The target is a small DUF2093 domain-containing protein from an Alphaproteobacteria bacterium, and the chain used here may be only one domain of it.

Target sequence: MDEMFREAKLYYNLASFDVISPGTYVICSVTGLRVLLQDLKYWNAERQEPYANPKAMLQRHTDLMEQD

The binder is a nanobody, numbered sequentially along the chain.

Starting binder: QVQLVESGGGLVQAGDSLRLSCAASGRTFSKHSMGWFRQALGKEREFVAVISSTFGITYYTDSVKGRFTISRDNAKNTVYLQMNSLKPEDTAVYYCARPLRFRPLNNTSESAYEYWGQGTQVTVSS

Modelled complex:
């Protein structure tokens, strides 16, 4: 009856996500922090990466543009 | 090759403040996160703080949160650790370190860090 307190597995589309495996949170790829599904607003569909906030998303983008 | 050189350590009394600096060599400082670890005598080296490159996202171990502030100056290739309200349990050798890229900031394992400074001693007496 309680929500599962475990990591969900999602498939990220450009404007939405689908639940592959149920859970209550995902892990931000930049910070490592838990993001509740109800609070999840930022992700990259091509990379299948969720982010905690706009700063984390921008940090990831900048890091990838400066490879090598 | 990257060299990290810490400075600013010393002997202080409980309640004092101290600022550590870490000068980094090489041309890529602004592209990397930078962190601080510490090692007290007879203990394993433990994570203290990390700051991301461009946007300055920070993460701290709980015992220093609110007392320590990590910052960076990319023009000077330097990262700082401002330590306020020092306690005897903060006594340790403090190490500057550079993490591997693309690891989550809250990965506090030593294995997530590839370059290390020589350390600077901070001693806090009561």
């Amino acid at each position: 009856m309680d929500e599962m307190f475990r990591e969900a597995k999602l498939y990220y589309n450009l404007a939405s996500f689908d639940v592959i495996s149920p859970g209550t949170y995902v892990i931000c790829s930049v910070t490592g922090l838990r993001v509740l599904l109800q609070d999840l607003k930022y992700w990259n569909a091509e990379r299948q990466e969720p982010y905690a906030n706009p700063k984390a998303m921008l940090q990831r983008h900048t890091d990838l543009m400066e490879q090598d | 090759q990257v060299q990290l050189v810490e400075s600013g350590g010393g002997l202080v009394q409980a309640g004092d403040s101290l600022r550590l600096s870490c000068a980094a060599s090489g041309r890529t400082f602004s592209k990397h996160s930078m962190g601080w670890f510490r090692q007290a005598l007879g203990k394993e080296r433990e994570f203290v703080a990390v700051i991301s490159s461009t946007f300055g996202i920070t993460y701290y171990t709980d015992s220093v949160k609110g007392r320590f502030t990590i910052s960076r100056d990319n023009a000077k290739n330097t990262v700082y650790l401002q330590m306020n309200s020092l306690k005897p349990e903060d006594t340790a050798v403090y190490y500057c370190a550079r993490p591997l890229r693309f690891r989550p900031l809250n990965n506090t394992s030593e294995s997530a860090y590839e370059y290390w400074g020589q350390g600077t001693q901070v001693t806090v007496s009561s």

The binding site combines the target's helical stretch from Lys55 to Leu64, a loop and strand edge from Ser29 to Leu33, and the tail from Met65 onward. In the starting model, binder CDR2 (Ser52 to Ile57) lay along the helical stretch, mostly around Gln59. In CDR3, Arg101 and Phe102 met Asp63 and Leu64, while Leu105 and Asn106 paired with the Val30–Gly32 edge. Lys31 in CDR1 reached Glu66. Structures and binding effects alike were computed by a model, and nothing here was measured.

## Variant 1: F55V with N106G

F55V with N106G appeared to impair predicted binding severely, so the start remained the best design so far. Phe55 had packed on Leu58 and Gln59, with a backbone hydrogen bond to Gln59. Asn106 had paired by backbone with Thr31, and its side chain had bonded to the backbone of Gly32. With both mutations the model no longer placed the binder reliably. Glycine has no side chain to replace asparagine's polar contact, a likely factor, but the pair could not be separated here.

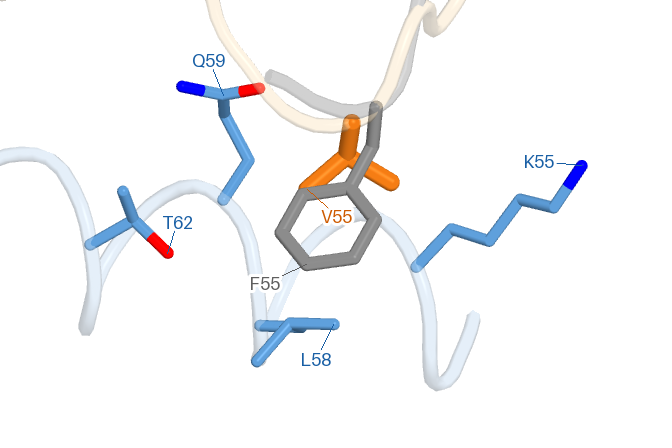
Close-up of F55V with target residues Lys55, Leu58, Gln59 and Thr62; the old side chain is gray, the new one orange and the target's residues blue. Here and below, any dashes link polar atoms that lie close in one sampled model; some don't hold up in repeat predictions, and the text doesn't count them.

## Variant 2: S52P with F55M

The predicted outcome of S52P with F55M for engagement of the target was a large loss, and the start was kept. Ser52 had hydrogen-bonded to Gln59 and packed on it, next to the Phe55 contacts. No dependable interface came back from the model. Proline cannot supply serine's hydroxyl, which may have cost the Gln59 bond, though methionine at 55 could have contributed too.

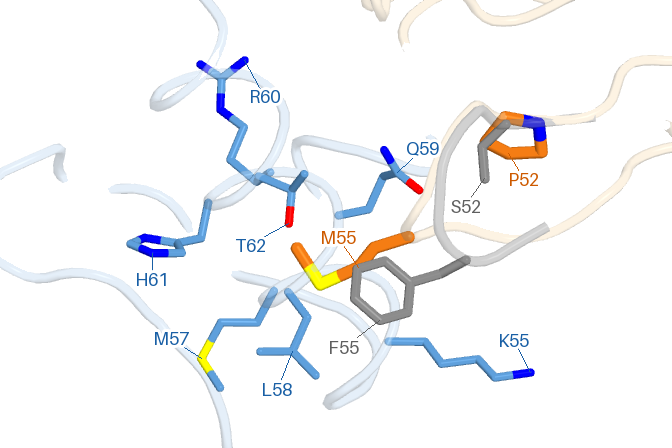
Close-up of S52P and F55M, laid onto the earlier design's pose, with target residues including Leu58, Gln59 and Arg60.

## Variant 3: T54I

For this binder, T54I was predicted to hinder binding, plainly but less drastically than the pairs above. The start stayed in place. Thr54 had contributed a backbone hydrogen bond to Gln59, and the model of the mutant was too uncertain to show whether it survived. Isoleucine is bulkier than threonine, so crowding beside Phe55 is one possible reason.

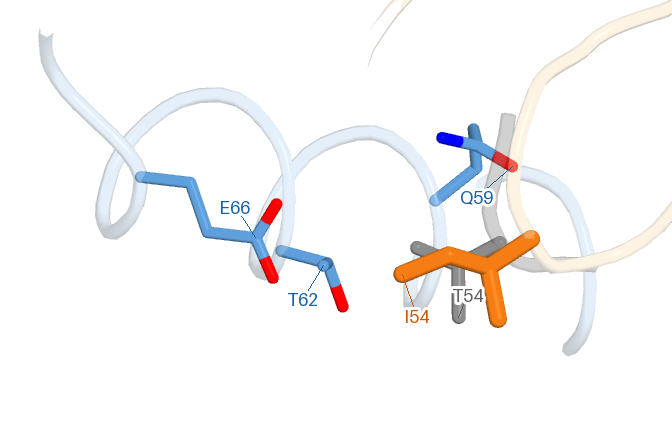
Close-up of T54I with target residues Gln59, Thr62 and Glu66.

## Variant 4: S53V with L105F

S53V with L105F appeared to impair predicted binding to the target by a wide margin, and the start was retained. Ser53 had hydrogen-bonded to Gln59, while Leu105 had paired backbone to backbone with Val30. Neither contact could be traced with confidence afterwards. Valine cannot make serine's hydrogen bond, and phenylalanine is larger than leucine; either change, or both, might have been responsible.

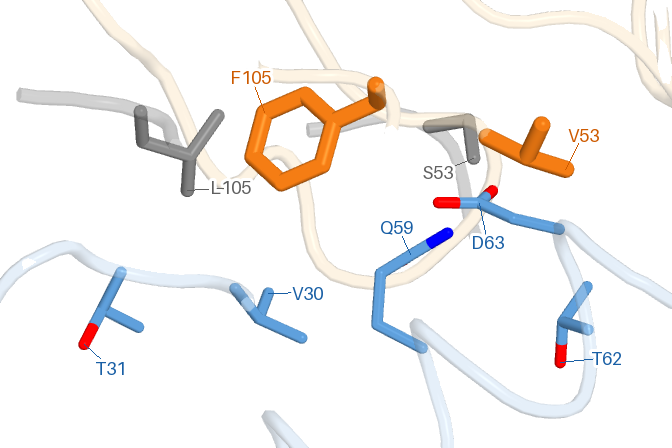
Close-up of S53V and L105F with target residues Val30, Thr31, Gln59, Thr62 and Asp63.

## Variant 5: L105V

The predicted outcome of L105V for engagement of the target was a large loss, leaving the start as the best design so far. This mutation stood alone, so the effect belonged to position 105. The only contact listed for Leu105 was its backbone pairing with Val30, which valine could in principle also make. The contacts therefore do not explain the result, although valine's smaller side chain may have suited this spot less well.

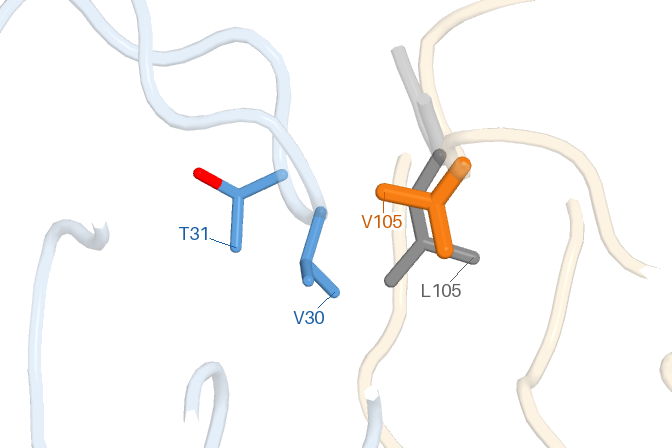
Close-up of L105V with target residues Val30 and Thr31.

## Variant 6: F55Q with F102V

For this binder, F55Q with F102V was predicted to hinder binding strongly, and the start was not replaced. Phe55 had covered Leu58 and Gln59; Phe102 had packed on Asp63 and Leu64. The model lost a trustworthy placement for both. Glutamine is a polar partner for Leu58, and valine offers less surface than phenylalanine, so lost nonpolar contact is a reasonable inference, without saying which mutation mattered more.

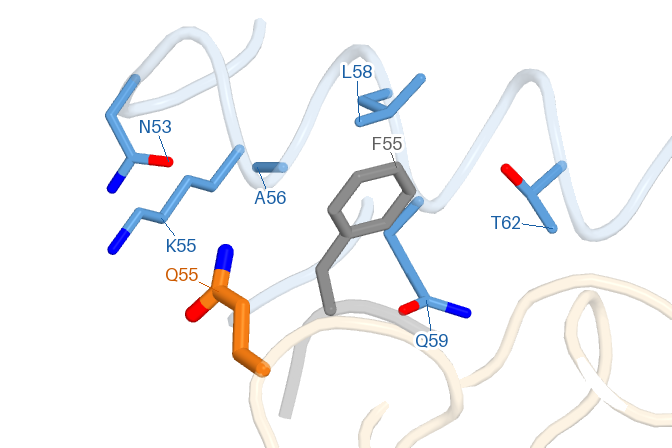
Close-up of F55Q with target residues including Lys55, Leu58, Gln59 and Thr62.

## Variant 7: S53G with N106G

S53G with N106G appeared to impair predicted binding heavily, and the start was carried on. Glycine removed Ser53's hydrogen bond to Gln59 and, at 106, the side chain that had reached the backbone of Gly32. The new interface could not be read with confidence. Loss of polar side-chain contacts probably contributed, but the shares of the two positions remained unknown.

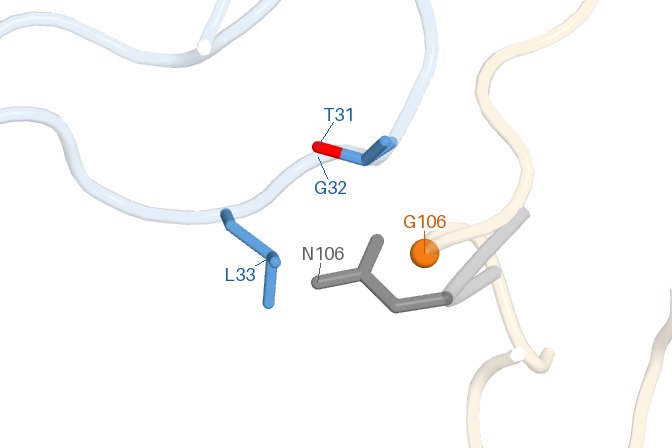
Close-up of N106G with target residues Thr31, Gly32 and Leu33.

## Variant 8: N106I

The predicted outcome of N106I for engagement of the target was a large loss, and the start held its place. Here position 106 was tested alone. Asn106 had joined the strand edge through its backbone bond to Thr31 and its side-chain bond to the backbone of Gly32, while also packing on Gly32. The model gave no reliable replacement for these. Isoleucine's nonpolar side chain cannot hydrogen-bond, which probably explains much of the loss.

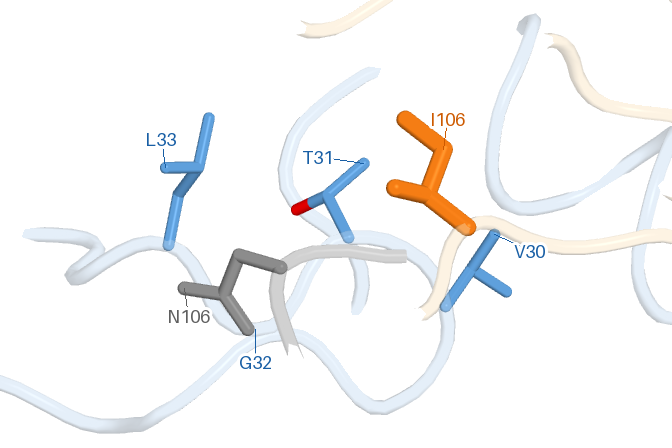
Close-up of N106I, laid onto the earlier design's pose, with target residues Val30, Thr31, Gly32 and Leu33.

## Variant 9: F55V

For this binder, F55V alone was predicted to help binding, a plain improvement that made it the best design so far. Val55 kept the backbone hydrogen bond to Gln59 and the packing on Leu58 and Gln59, and added contact with Lys55. Elsewhere, Phe102 gained packing on Arg60, while Ile57 lost its contact with Gln59. A small nonpolar side chain apparently suited this surface, with no need for an aromatic ring. It also means that F55V alone did not account for the loss in the first variant.

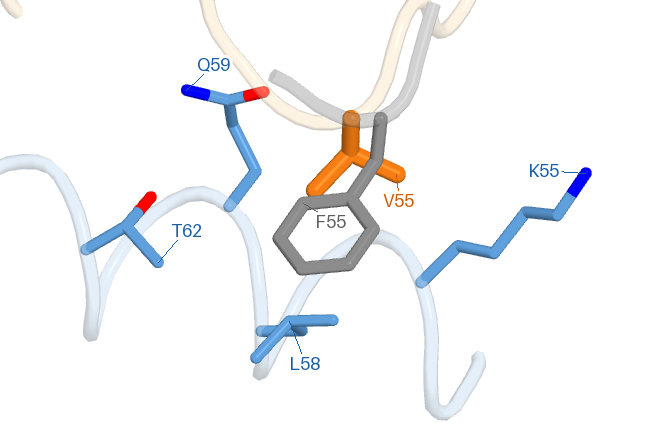
Close-up of F55V with target residues Lys55, Leu58, Gln59 and Thr62.

## Variant 10: K31R with N106S

K31R with N106S appeared to impair predicted binding greatly, so the Val55 design stayed the best so far. In it, Lys31 packed on Glu66 and its side chain hydrogen-bonded to the backbone of Gln67; Asn106 still held Thr31 and Gly32. These contacts were not reliably recovered. Arginine keeps the positive charge, whereas serine is shorter than asparagine and may not have reached Gly32. That points towards position 106 without proving it.

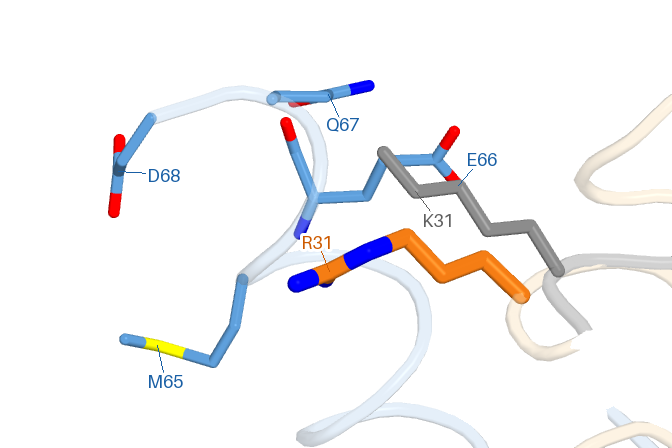
Close-up of K31R with target residues Met65, Glu66, Gln67 and Asp68.

## Variant 11: R103A

The predicted outcome of R103A for engagement of the target was essentially no change, and the Val55 design was kept. Arg103 had only grazed Val30, and Ala103 did the same. Ile57 regained packing on Gln59 and Leu105 began to pack on Val30, but Phe102 lost its contact with Asp63. A side chain with so little contact probably had little to lose.

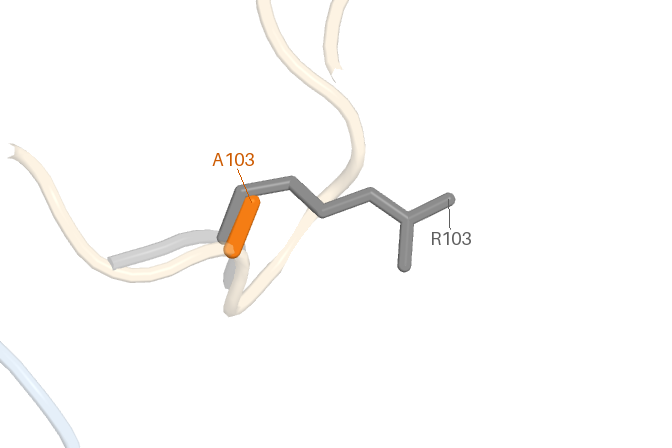
Close-up of R103A, where no target residue is close enough to be drawn.

## Variant 12: K31R with N106G

For this binder, K31R with N106G was predicted to hinder binding severely, and the Val55 design remained the reference. The contacts at stake were again Lys31 with Glu66 and Gln67, and Asn106 with Thr31 and Gly32. None could be confirmed in the new model. Glycine removes the polar side chain at 106, a plausible cause, but K31R was again not tested separately.

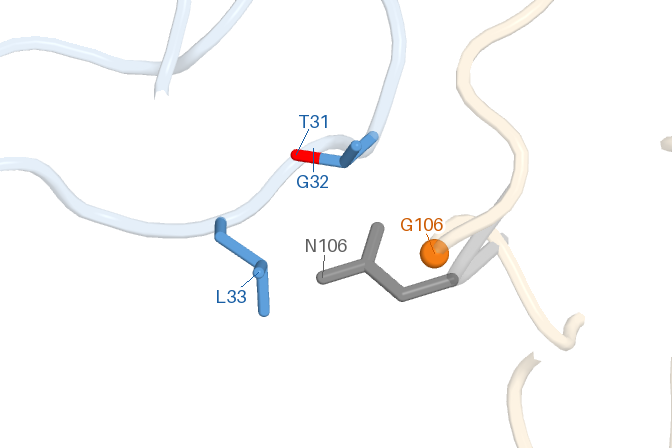
Close-up of N106G with target residues Thr31, Gly32 and Leu33.

## Variant 13: S53A with T54D

S53A with T54D appeared to impair predicted binding by a large margin, and the Val55 design was retained. In that design Ser53 hydrogen-bonded to Gln59 and Asp63, while Thr54 bonded to Gln59 through its backbone and also bonded to and packed on Thr62. The mutant's placement was unreliable. Aspartate put a negative charge near the target's acidic Asp63 and Glu66, so repulsion may have played a part, alongside alanine's loss of the hydroxyl.

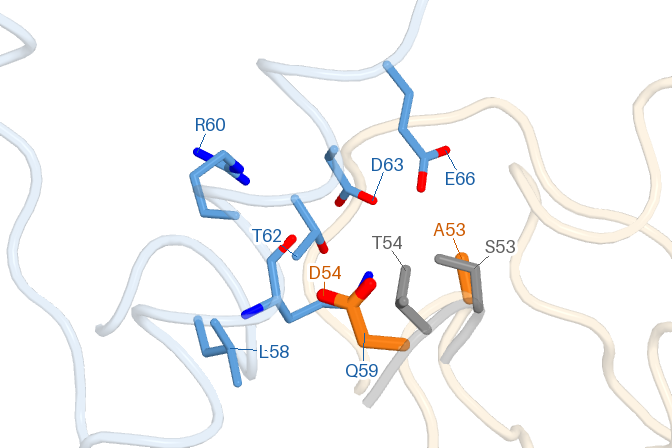
Close-up of S53A and T54D, laid onto the earlier design's pose, with target residues including Gln59, Thr62, Asp63 and Glu66.

## Variant 14: S53R

The predicted outcome of S53R for engagement of the target was a large loss, and the Val55 design again stayed. Ser53 had bonded to Gln59 and Asp63, and no confident contacts were seen for Arg53. A positive charge might have been expected to suit Asp63, so arginine's much greater size is the likelier problem.

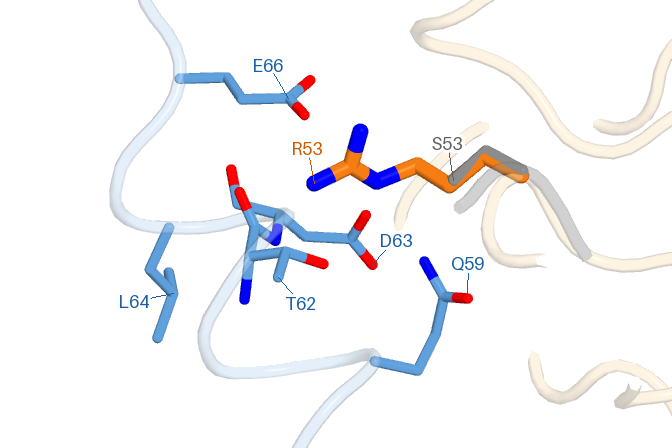
Close-up of S53R, laid onto the earlier design's pose, with target residues Gln59, Thr62, Asp63, Leu64 and Glu66.

## Variant 15: S53G with T54I

For this binder, S53G with T54I was predicted to help binding, a plain gain that made it the best design so far. Gly53 gave up the bonds to Gln59 and Asp63, keeping only slight contact with Gln59. Ile54 lost Thr54's hydrogen bonds but still packed on Thr62, and Ile57 packed on Gln59 again. T54I alone had lost beside Ser53 and Phe55; smaller neighbors may have made room for isoleucine, though the pair was not separated.

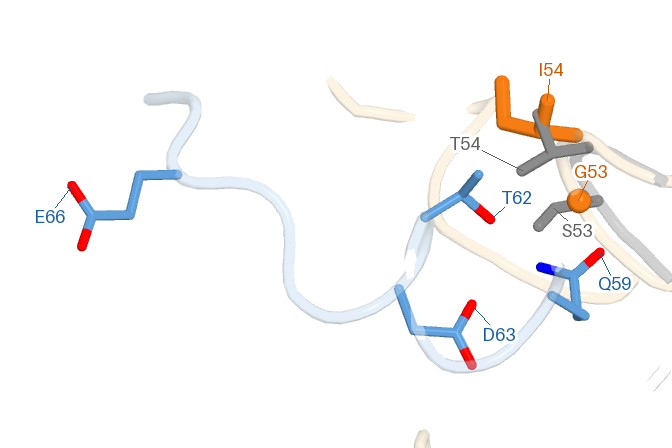
Close-up of S53G and T54I with target residues Gln59, Thr62, Asp63 and Glu66.

## Variant 16: L100R with R103A

L100R with R103A appeared to improve predicted binding plainly, and this variant became the best design so far. Neither Leu100 nor Arg100 made a steady target contact, and position 103 still only brushed Val30. Leu105 gained packing on Val30, but it had done so with R103A alone, without a net benefit. The contacts therefore do not explain the gain. L100R may have supplied it, but was never tested alone.

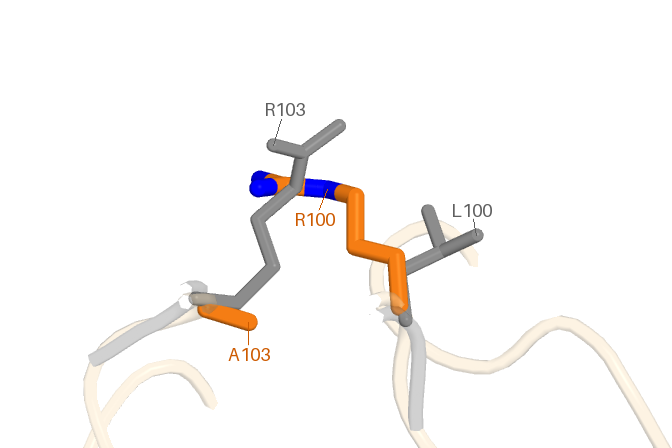
Close-up of L100R and R103A, where no target residue is close enough to be drawn.

## The overall best design

The last variant was the overall best, predicted to bind far better than the start. It carried S53G, T54I, F55V, L100R and R103A, and its modelled interface was moderately confident.

Final binder: QVQLVESGGGLVQAGDSLRLSCAASGRTFSKHSMGWFRQALGKEREFVAVISGIVGITYYTDSVKGRFTISRDNAKNTVYLQMNSLKPEDTAVYYCARPRRFAPLNNTSESAYEYWGQGTQVTVSS

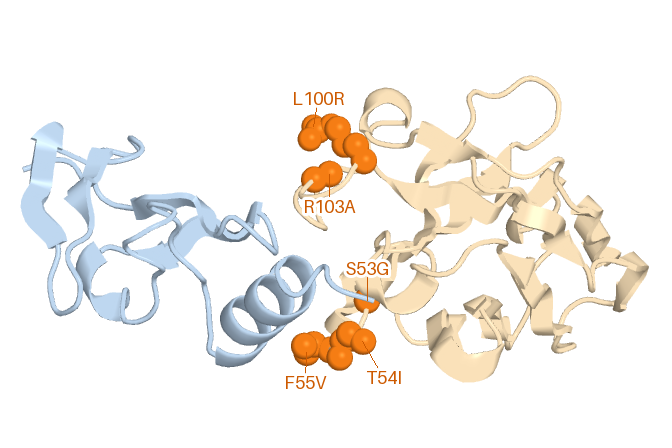
The whole final complex, with the target pale blue, the binder pale orange and the side chains that differ from the start shown as orange spheres.

## What this target wants from a binder

The predictions favored a CDR2 with small and nonpolar side chains against the helical stretch. Val55 was the clearest case: it packed on Lys55, Leu58 and Gln59 and kept its backbone bond to Gln59. Ile57 packed alongside on Lys55 and Gln59. Position 53 accepted glycine when Ile54 and Val55 were present, but arginine was strongly disfavored. Isoleucine at 54 seemed to depend on its neighbors. Ser52 is best kept for its Gln59 contact, although proline was tried there only with another mutation.

In CDR3, the predictions favored keeping Asn106, whose side chain bonds to the backbone of Gly32. Every variant that changed it lost heavily, and isoleucine did so alone. Leu105 also looked worth keeping, since even valine was costly. Arg101, bonding to the backbone of Asp63, and Phe102, packing on Arg60 and Leu64, complete this side; Phe102 was changed only in a pair.

Near the target's acidic tail, a positive side chain at 31 made sense: in the final model Lys31 formed a salt bridge with Asp68 and bonded to the backbone of Met65. Arginine there remains unresolved. Position 103 tolerated alanine, and arginine at 100 is promising but unexplained. The changes to avoid first are bulk at 53, loss of Asn106 and trimming of Leu105; negative charge near Asp63 and Glu66 is a more tentative warning.